The target was the C-terminal domain of the SAGA complex subunit SGF29 from Saccharomyces cerevisiae.

Target sequence: PNAPILVGSEVAYKPRRGSADGEWIQCEVLKVVADGTRFEVRDPEPDELGNSGKVYKCNRKELLLIPPGFPTKNYPPGTKVLARYPETTTFYPAIVIGTKRDGTCRLRFDGEEEVDKETEVTRRLVLPSPTALAN

Starting antibody Fv, with heavy (HC) and light (LC) chains each numbered sequentially: VH: EVQLVQSGAEVKKPGSSVKVSCKASGGTFSVKEISWVRQAPGQGLEWMGGINLTSGTTNYAQKFQGRVTITADESTSTAYMELSSLRSEDTAVYYCARVDQHPKGFASWGQGTLVTVSS VL: NFMLTQPHSVSESPGKTVTISCTRSSGKVISFNVYWYQQRPGSAPTTVIYRNYERSSGVPDRFSGSIDSSSNSASLTISGLKTEDEADYYCQSYNPFKGVSVFGGGTKLTVL

The two are predicted to dock like this:
């Protein structure tokens, strides 16, 4: 989808030097330039002195919008998603197992070694897989 | 600047327990997660476990599972590490560290607390 | 669980370049972030490299991190060595799906 990303948006950012494993980090958009095709995003994690986190220059393909509100549709079981792992600000690939009545997603993360382990993640933090966005 | 200030050095007998505190102060943001790392004399760094100060969620290294308890008091921004059934090989400097959420690197370190276990 | 292997010691002359390796025993090094810490004698560690490549605030740009997928290793490179760079250096990585953090064994850097 072509949903606009604006100054102040929360996004999952794919570092250019990151792995092909689908790791994306949560950032905040500071700047939108070039008619919405270039961005500056800030890692909100402070440095060791407590100063603002690092700023990255990037393009739209390196960003996924984290919606500010409660999304209106649930993912069907089997949907490939990118979800923020609990107690982190990092998104990883996962598959939807199901959805609870409150909208919480029951997920199995790629790379999970424990047989049949499910992880619950709030719907707002479960994003469409980048490959699924082609449609 | 965020500072992590730990409780003072302790001398303990084998079989007893020790509880070390780590208070986060200063800075303009709340510290969200603290880890504990120890270093025996002449040895390297060894991760023991950590706690999210808001949720109380803990994770422990398998080596210490059953002997370590990490707790927190969110209202004072203080984490605690308690190690039980102490042995002489537990003699070490114990550090706390502020945990980066992308993922789990250590951004700031406390000054260290020497725990000596001797009969 | 995985291990991170570092050389026990390295030495080099002032002004030269040194590289400290950190080899991951299982799983791909590029799938998990590697952090680097400097520890001077008698002091707490300080973080010098975040997330493979990114210098901490105040760290000179002669410090750099890199990843080599073919050897499954991360490296810390220090160019223009100064005597103040003498320290122990540790790499560390984390497996989020097991909640486990692992340090390398540490490397003593001597600047002669």
């Amino acid at each position: 989808p072509n949903a606009p990303i604006l100054v102040g948006s929360e996004v999952a950012y794919k570092p250019r030097r990151g792995s092909a494993d689908g790791e994306w980090i949560q950032c905040e958009v500071l700047k939108v330039v070039a008619d919405g095709t270039r961005f500056e995003v800030r890692d909100p994690e402070p440095d060791e002195l407590g100063n603002s986190g690092k700023v990255y220059k990037c393009n739209r393909k390196e960003l996924l919008l984290i919606p500010p509100g409660f999304p209106t549709k649930n993912y069907p079981p089997g949907t490939k998603v990118l979800a923020r792992y609990p107690e982190t600000t990092t998104f990883y690939p996962a598959i939807v197992i199901g959805t609870k009545r409150d909208g919480t997603c029951r997920l199995r993360f790629d790379g999970e070694e424990e047989v049949d382990k499910e992880t619950e993640v709030t719907r707002r933090l479960v994003l469409p897989s980048p490959t699924a966005l082609a449609n | 600047e965020v500072q992590l200030v730990q409780s003072g050095a302790e001398v303990k007998k084998p079989g007893s327990s020790v509880k070390v505190s780590c208070k986060a102060s200063g800075g303009t943001f709340s510290v969200k997660e603290i880890s504990w790392v120890r270093q025996a004399p002449g040895q390297g760094l060894e991760w023991m476990g950590g706690i999210n100060l808001t949720s109380g969620t803990t994770n422990y290294a398998q080596k210490f599972q059953g002997r370590v308890t990490i707790t927190a008091d969110e209202s004072t921004s203080t984490a605690y590490m308690e190690l039980s059934s102490l042995r002489s090989e537990d003699t070490a400097v114990y550090y706390c560290a502020r945990v980066d959420q992308h993922p789990k690197g250590f951004a700031s370190w406390g000054q260290g607390t020497l725990v000596t276990v001797s009969s | 669980n995985f291990m991170l292997t570092q050389p026990h010691s390295v030495s080099e002359s002032p002004g030269k370049t040194v590289t400290i390796s950190c080899t991951r025993s299982s799983g791909k090094v590029i799938s998990f972030n590697v952090y680097w810490y400097q520890q001077r004698p008698g002091s707490a560690p300080t973080t010098v490299i975040y997330r493979n490549y990114e210098r901490s605030s105040g760290v000179p740009d002669r410090f750099s991190g890199s990843i080599d997928s073919s050897s499954n290793s991360a490296s810390l490179t220090i160019s223009g060595l100064k005597t103040e760079d003498e320290a122990d250096y540790y790499c560390q990585s984390y497996n989020p799906f097991k909640g486990v953090s692992v340090f390398g064994g540490g490397t003593k850097l001597t600047v002669l």

All structures and changes in binding described here were predicted by computation, and none was measured.

The first trial, HC His102Leu, replaced a CDR-H3 histidine that lay against target Ile25 and Glu45 and hydrogen-bonded to Asp43 and Thr89. The replacement was predicted to be tolerated, without benefit, so the starting design remained the parent, the best design so far. Leucine lost the hydrogen bonds and rested on target Thr88 and Thr89. A new salt bridge from HC Arg98 to target Glu45 may have compensated.

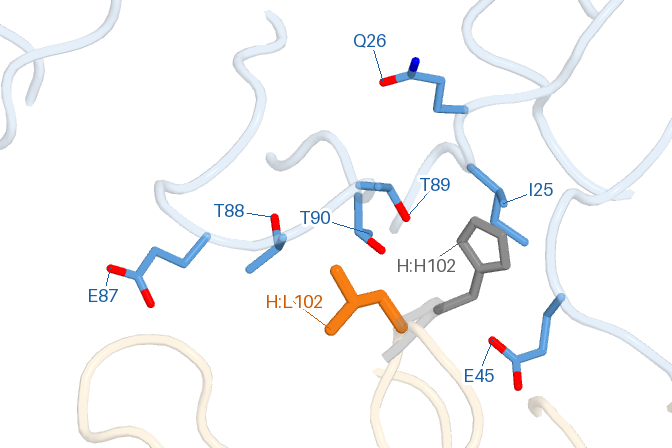
HC His102Leu, with the old side chain in gray, the new one in orange and target residues, including Ile25, Glu45, Thr88 and Thr89, in blue. Each close-up shows one of several predicted models, with close polar atoms joined by dashes; the text goes by what most predictions agree on, which may be fewer bonds.

The second trial combined HC Arg98Val + LC Tyr53Gln + LC Phe97Asn. The arginine had hydrogen-bonded to the target backbone at Pro46 and Asp47, the tyrosine had touched target Arg17, and the phenylalanine had sat among target Tyr85, Tyr92, Phe109 and Gly111. This variant was a far poorer predicted binder and was discarded. It could not be placed reliably on the target. Removing three separate contacts at once probably cost too much, although no single replacement could be blamed.

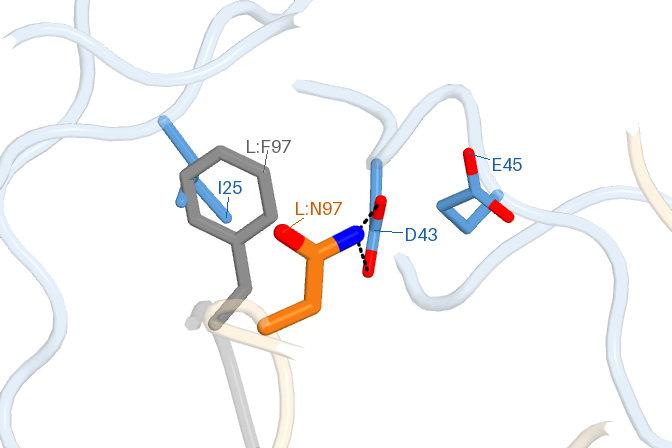
LC Phe97Asn, with the old binder laid onto the new pose and target Ile25, Asp43 and Glu45 drawn.

LC Ser56Arg altered a CDR-L2 serine that only grazed target Glu48. Predicted binding was essentially unchanged, and the parent was kept. Arginine formed a salt bridge with Glu48, but HC Gln101 lost contacts with target Thr88 and Thr89, which may have cancelled any gain.

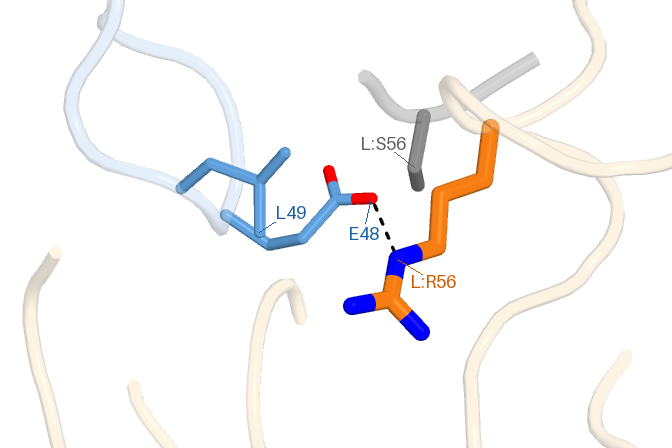
LC Ser56Arg beside target Glu48 and Leu49.

HC Pro103Asn replaced a CDR-H3 proline in marginal contact with target Glu23, Thr90 and Tyr92. It was predicted to improve binding, and the variant became the parent. Asparagine hydrogen-bonded to Glu23, while the backbone of HC His102 gained a bond to target Thr90. Unlike proline, asparagine can donate hydrogen bonds, which probably suited the nearby carboxylate.

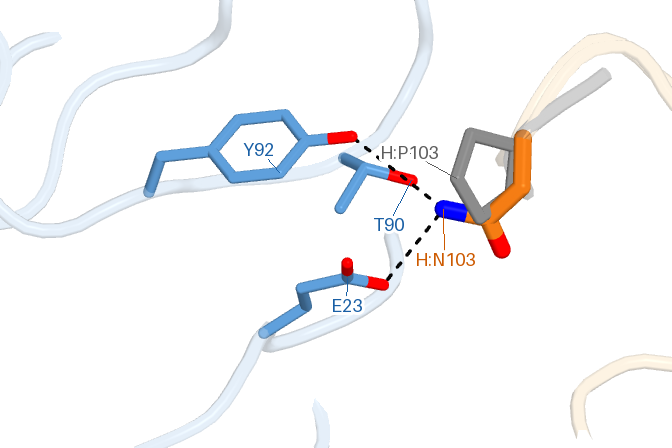
HC Pro103Asn with target Glu23, Thr90 and Tyr92.

The fifth trial was HC Thr58Ala + LC Ser31Leu + LC Asn33Ser. The threonine, in CDR-H2, had no stable target contact; in CDR-L1, the serine brushed target Glu23 and the asparagine hydrogen-bonded to it. The result was a better predicted binder, and all three replacements were carried forward. LC Leu31 reached target Pro93, LC Ser33 bonded to Glu23 through both backbone and side chain, and the intervening LC Phe32 settled against target Tyr92. HC Ala58 still made no lasting contact. A better-seated CDR-L1 was thus a plausible cause, though the individual contributions could not be separated.

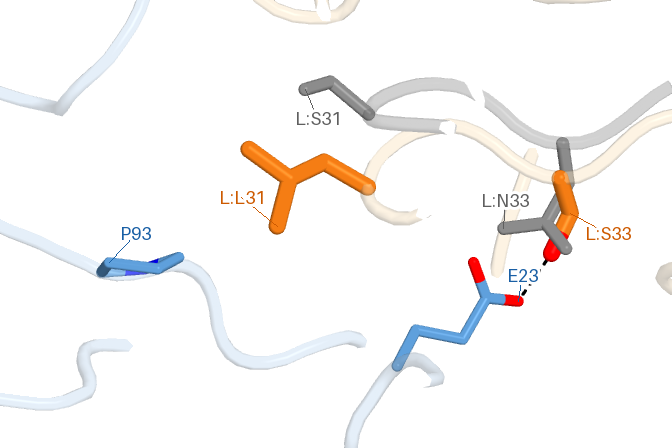
LC Ser31Leu + LC Asn33Ser with target Glu23 and Pro93.

In CDR-H2, HC Asn52Lys changed a residue that by then lay only at the edge of target Glu87. The variant was less likely to bind, by the model, and was set aside. Lysine made a salt bridge with Glu87 and bonded to its backbone, but the salt bridge from LC Glu54 to target Lys54 disappeared, as did the contact with target Pro93. The local charge pairing may have come at the expense of fit elsewhere.

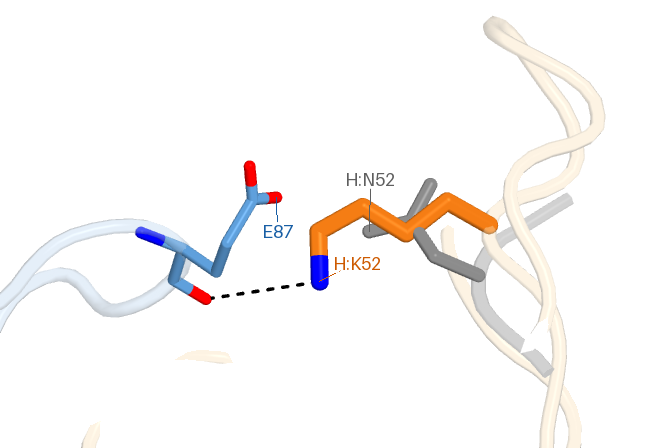
HC Asn52Lys next to target Glu87.

HC Asn103Pro restored the original proline where asparagine was now hydrogen-bonding to target Glu23 and Thr90. The reversal was predicted to impair binding, so asparagine stayed. Proline lay against target Glu23, Thr90 and Tyr92 without bonding to them, and the backbone bond from HC His102 to Thr90 was lost. Together with the fourth trial, this suggested that hydrogen bonding mattered more here than packing.

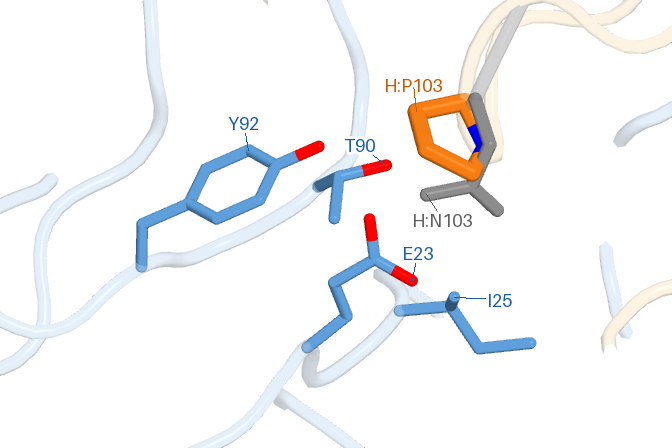
HC Asn103Pro among target Glu23, Ile25, Thr90 and Tyr92.

HC His102Thr revisited the histidine that contacted target Ile25, Asp43 and Glu45 and shared hydrogen bonds with Asp43, Thr89 and Thr90. This replacement was expected to hurt and was not adopted. Threonine kept most of the bonds but lost the one to the Thr89 backbone, along with the packing against Asp43 and Glu45. Leucine had given up these contacts without penalty in the starting design, so the histidine may have mattered more once its neighbor was asparagine.

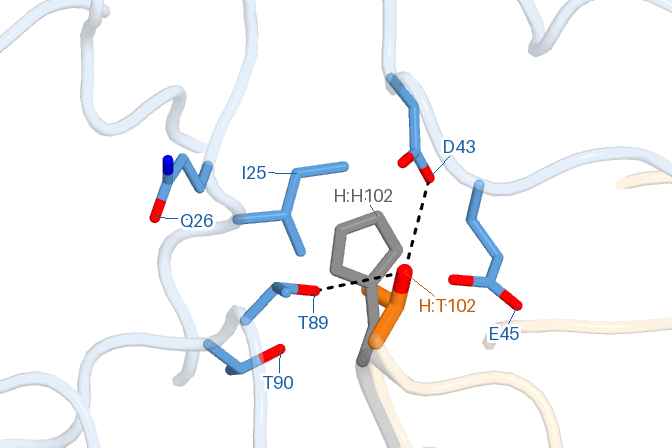
HC His102Thr with target Ile25, Asp43, Glu45, Thr89 and Thr90.

The ninth trial, LC Lys98Tyr, concerned a CDR-L3 lysine in slight contact with target Glu113. It gave a poorer predicted binder, leaving the parent in place. Tyrosine merely skimmed target Glu112, Glu113 and Glu114, and LC Pro96 lost its contact with target Tyr92. A positive charge was probably useful near this acidic stretch even without a defined salt bridge.

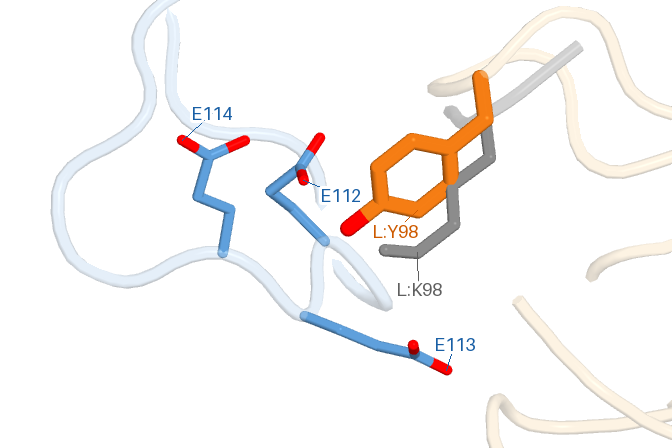
LC Lys98Tyr alongside target Glu112, Glu113 and Glu114.

HC Val99Leu + HC His102Thr + HC Lys104Leu changed three CDR-H3 positions. The valine had lightly touched target Glu45, the histidine had held its network around target Asp43 and Thr89, and the lysine had bonded to the backbone of target Glu87. The combination was predicted to be severely damaging and was dropped. HC Leu99 made no stable contact, HC Thr102 kept part of the network, and HC Leu104 lay on target Thr88 without the lysine's bond. Because threonine alone had cost less, the leucines probably added to the damage, perhaps through the loss of positive charge near an acidic surface.

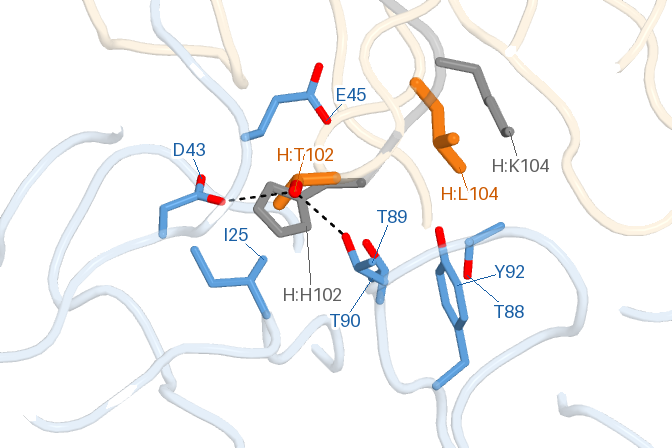
HC His102Thr + HC Lys104Leu with target Ile25, Asp43, Thr88, Thr89 and Thr90.

LC Phe32Asn exchanged the CDR-L1 ring resting on target Tyr92 for a small amide. By the model, the variant was much less likely to bind, and phenylalanine was retained. Asparagine scarcely reached target Glu23 and Tyr92. So large an effect from one replacement pointed to packing against Tyr92 as a major support of the interface.

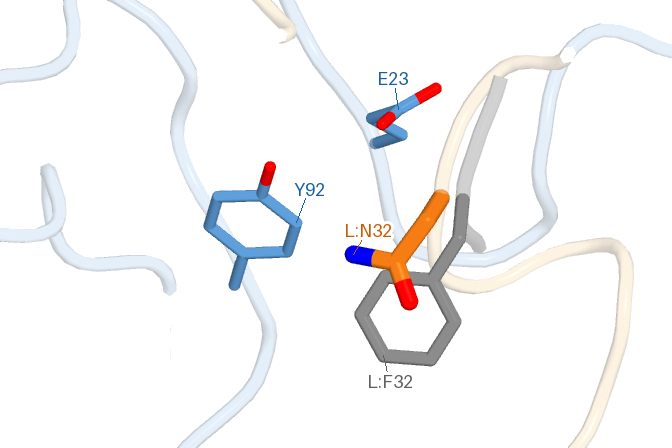
LC Phe32Asn near target Glu23 and Tyr92.

HC Arg98His shortened the CDR-H3 side chain that hydrogen-bonded to the backbone of target Asp47. The change was predicted to impair binding and was not kept. Histidine only brushed target Pro46, and HC Phe29 came away from target Pro46 and Gly50. Arginine's reach and charge probably helped to hold this acidic loop, a reading consistent with the second trial, which had included valine here.

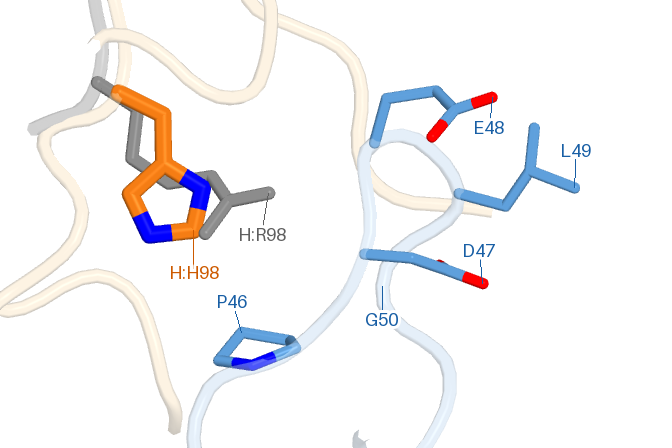
HC Arg98His beside the target loop from Pro46 to Gly50.

In CDR-L3, LC Pro96Leu replaced a proline lying against target Tyr85 and Tyr92. The replacement was predicted to be advantageous and entered the parent. Leucine touched the same tyrosines, while new hydrogen bonds joined HC Asn103 to target Tyr92 and LC Tyr50 to target Glu48. The larger, more flexible hydrophobic side chain may have fitted the aromatic patch better. LC Leu31 lost its contact with target Pro93, which therefore seemed dispensable.

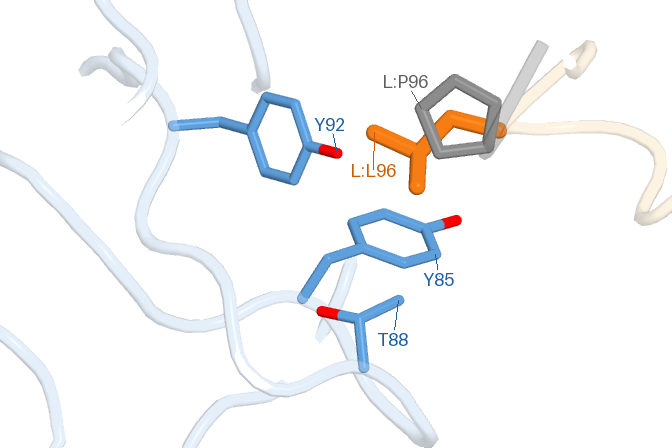
LC Pro96Leu with target Tyr85, Thr88 and Tyr92.

HC Glu33Phe placed a ring at a CDR-H1 position with no persistent target contact. It was expected neither to help nor to hurt, and the parent stood. Phenylalanine reached target Glu87, but a nonpolar ring probably gained little from an acidic partner, and hydrogen bonds elsewhere were both made and broken.

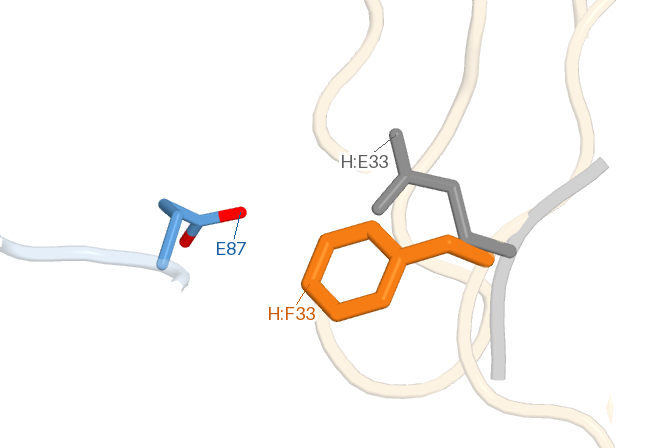
HC Glu33Phe next to target Glu87.

The fifteenth trial was HC Ala107Leu + LC Phe32Tyr + LC Leu96Pro. The CDR-H3 alanine had grazed target Glu48, the phenylalanine had rested on target Tyr92, and the leucine had contacted both Tyr85 and Tyr92. A much poorer predicted binder resulted, and none of the replacements was kept. HC Leu107 lay against target Glu45 and Glu48 and both LC positions retained their tyrosine partners, but HC His102 lost its packing against target Asp43 and Glu45. The return to proline probably explained part of the decline; the effects of the other two replacements were unresolved.

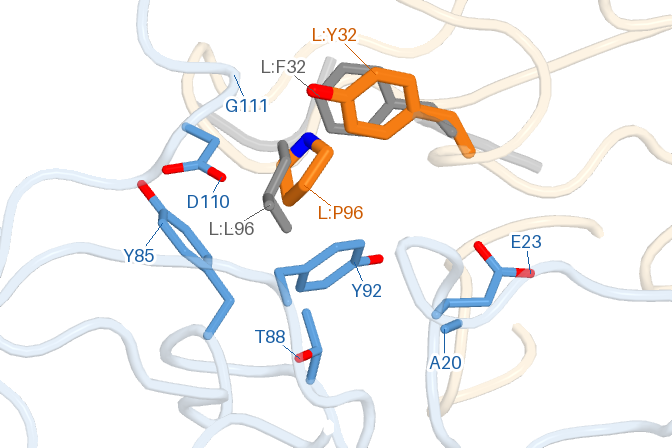
LC Leu96Pro + LC Phe32Tyr with target residues including Glu23, Tyr85 and Tyr92.

HC Asp100Asn neutralized a CDR-H3 aspartate that sat against the like-charged target Glu45. The variant was slightly less likely to bind, by the model, so aspartate remained. Asparagine still touched Glu45, but hydrogen bonds from other binder residues to target Tyr92, Glu23 and the Glu48 backbone were lost. These small shifts may have outweighed any relief of repulsion.

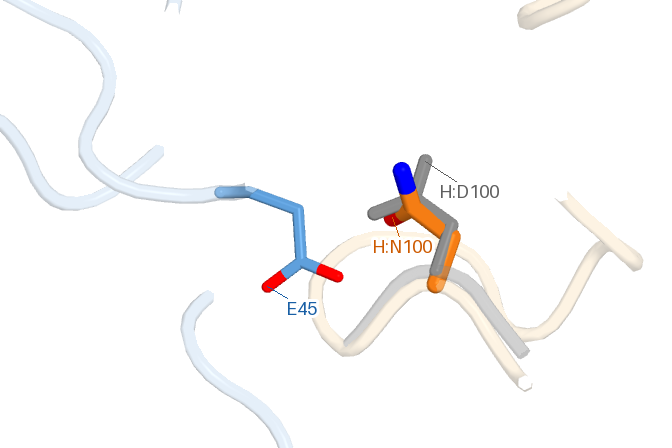
HC Asp100Asn beside target Glu45.

LC Ile30Lys introduced a charge at a CDR-L1 position lacking any stable target contact. It was predicted to be tolerated but offered no advantage, and the parent was unchanged. The new residue formed a hydrogen bond with target Asp21, though only between backbones, so its charge apparently found no direct partner. Meanwhile, LC Ser33 lost its backbone bond to target Glu23.

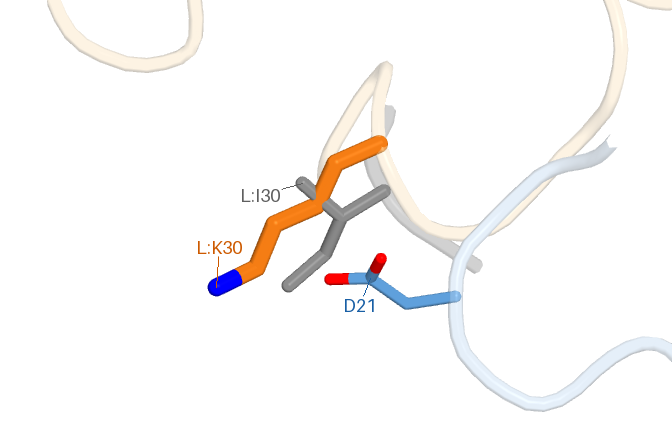
LC Ile30Lys near target Asp21.

HC His102Tyr put a larger ring in place of the histidine lodged against target Ile25, Asp43 and Glu45 and bonded to Asp43, Thr89 and Thr90. This was predicted to be damaging, and histidine was retained. Tyrosine preserved the packing and the bond to Asp43 but lost those to Thr89, and HC Asn103 lost its bond to target Glu23. As with threonine, the likely cause was disturbance of a polar network shared by the two adjacent HC residues.

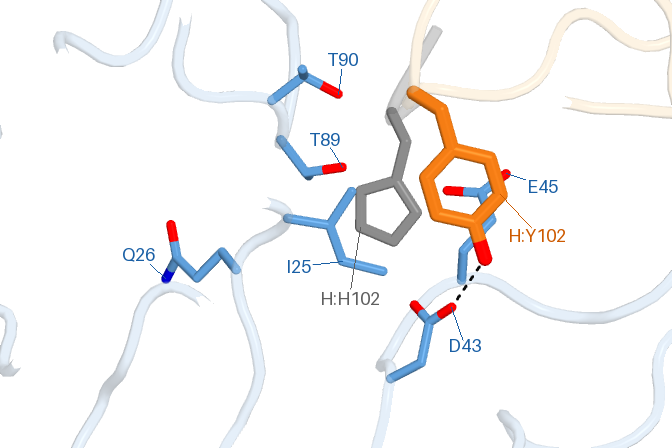
HC His102Tyr with target Ile25, Asp43, Glu45, Thr89 and Thr90.

The best design overall came from the thirteenth trial and carried HC Thr58Ala + HC Pro103Asn + LC Ser31Leu + LC Asn33Ser + LC Pro96Leu. It was a far better predicted binder than the starting design, and its interface was modelled with confidence.

Final sequence: VH: EVQLVQSGAEVKKPGSSVKVSCKASGGTFSVKEISWVRQAPGQGLEWMGGINLTSGTANYAQKFQGRVTITADESTSTAYMELSSLRSEDTAVYYCARVDQHNKGFASWGQGTLVTVSS VL: NFMLTQPHSVSESPGKTVTISCTRSSGKVILFSVYWYQQRPGSAPTTVIYRNYERSSGVPDRFSGSIDSSSNSASLTISGLKTEDEADYYCQSYNLFKGVSVFGGGTKLTVL

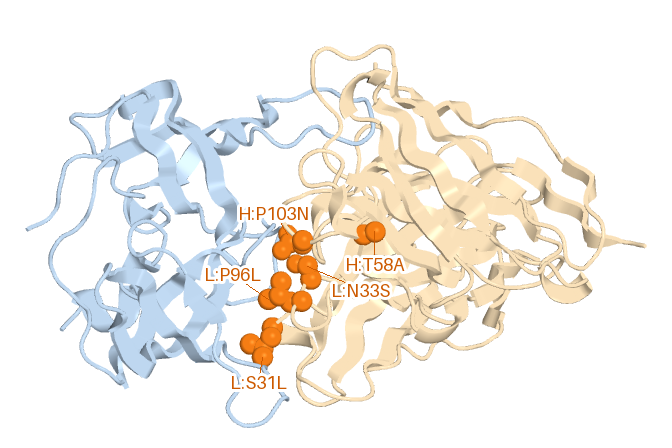
The whole final complex, with the target in pale blue, the binder in pale orange and the side chains that differ from the start as orange spheres.

Taken together, the predictions favored a binder with a polar CDR-H3 and a hydrophobic LC patch. On the polar side, they favored histidine at HC 102 for target Asp43 and Thr89, a hydrogen-bond donor such as asparagine at HC 103 for target Glu23, and the long arginine at HC 98 for the target backbone at Asp47. LC Ser33 and HC Lys104 supplied further bonds, although neither position was tested alone. Around target Tyr85 and Tyr92, the preferred residues were phenylalanine at LC 32 and leucine at LC 96, with LC Phe97 extending the patch to target Phe109. Lysine was preferred to tyrosine at LC 98, near target Glu113.

The predictions argued against proline at HC 103 or LC 96, a small polar residue at LC 32, and threonine or tyrosine at HC 102 beside HC Asn103. They also gave little support to simple charge matching on this acidic surface. Variants that removed existing basic residues fared worse, yet new ones at HC 52, LC 30 or LC 56 brought no predicted gain, and neither did neutralizing HC Asp100. The favored designs instead added hydrogen bonds to target Glu23 or placed hydrophobic bulk against target Tyr92.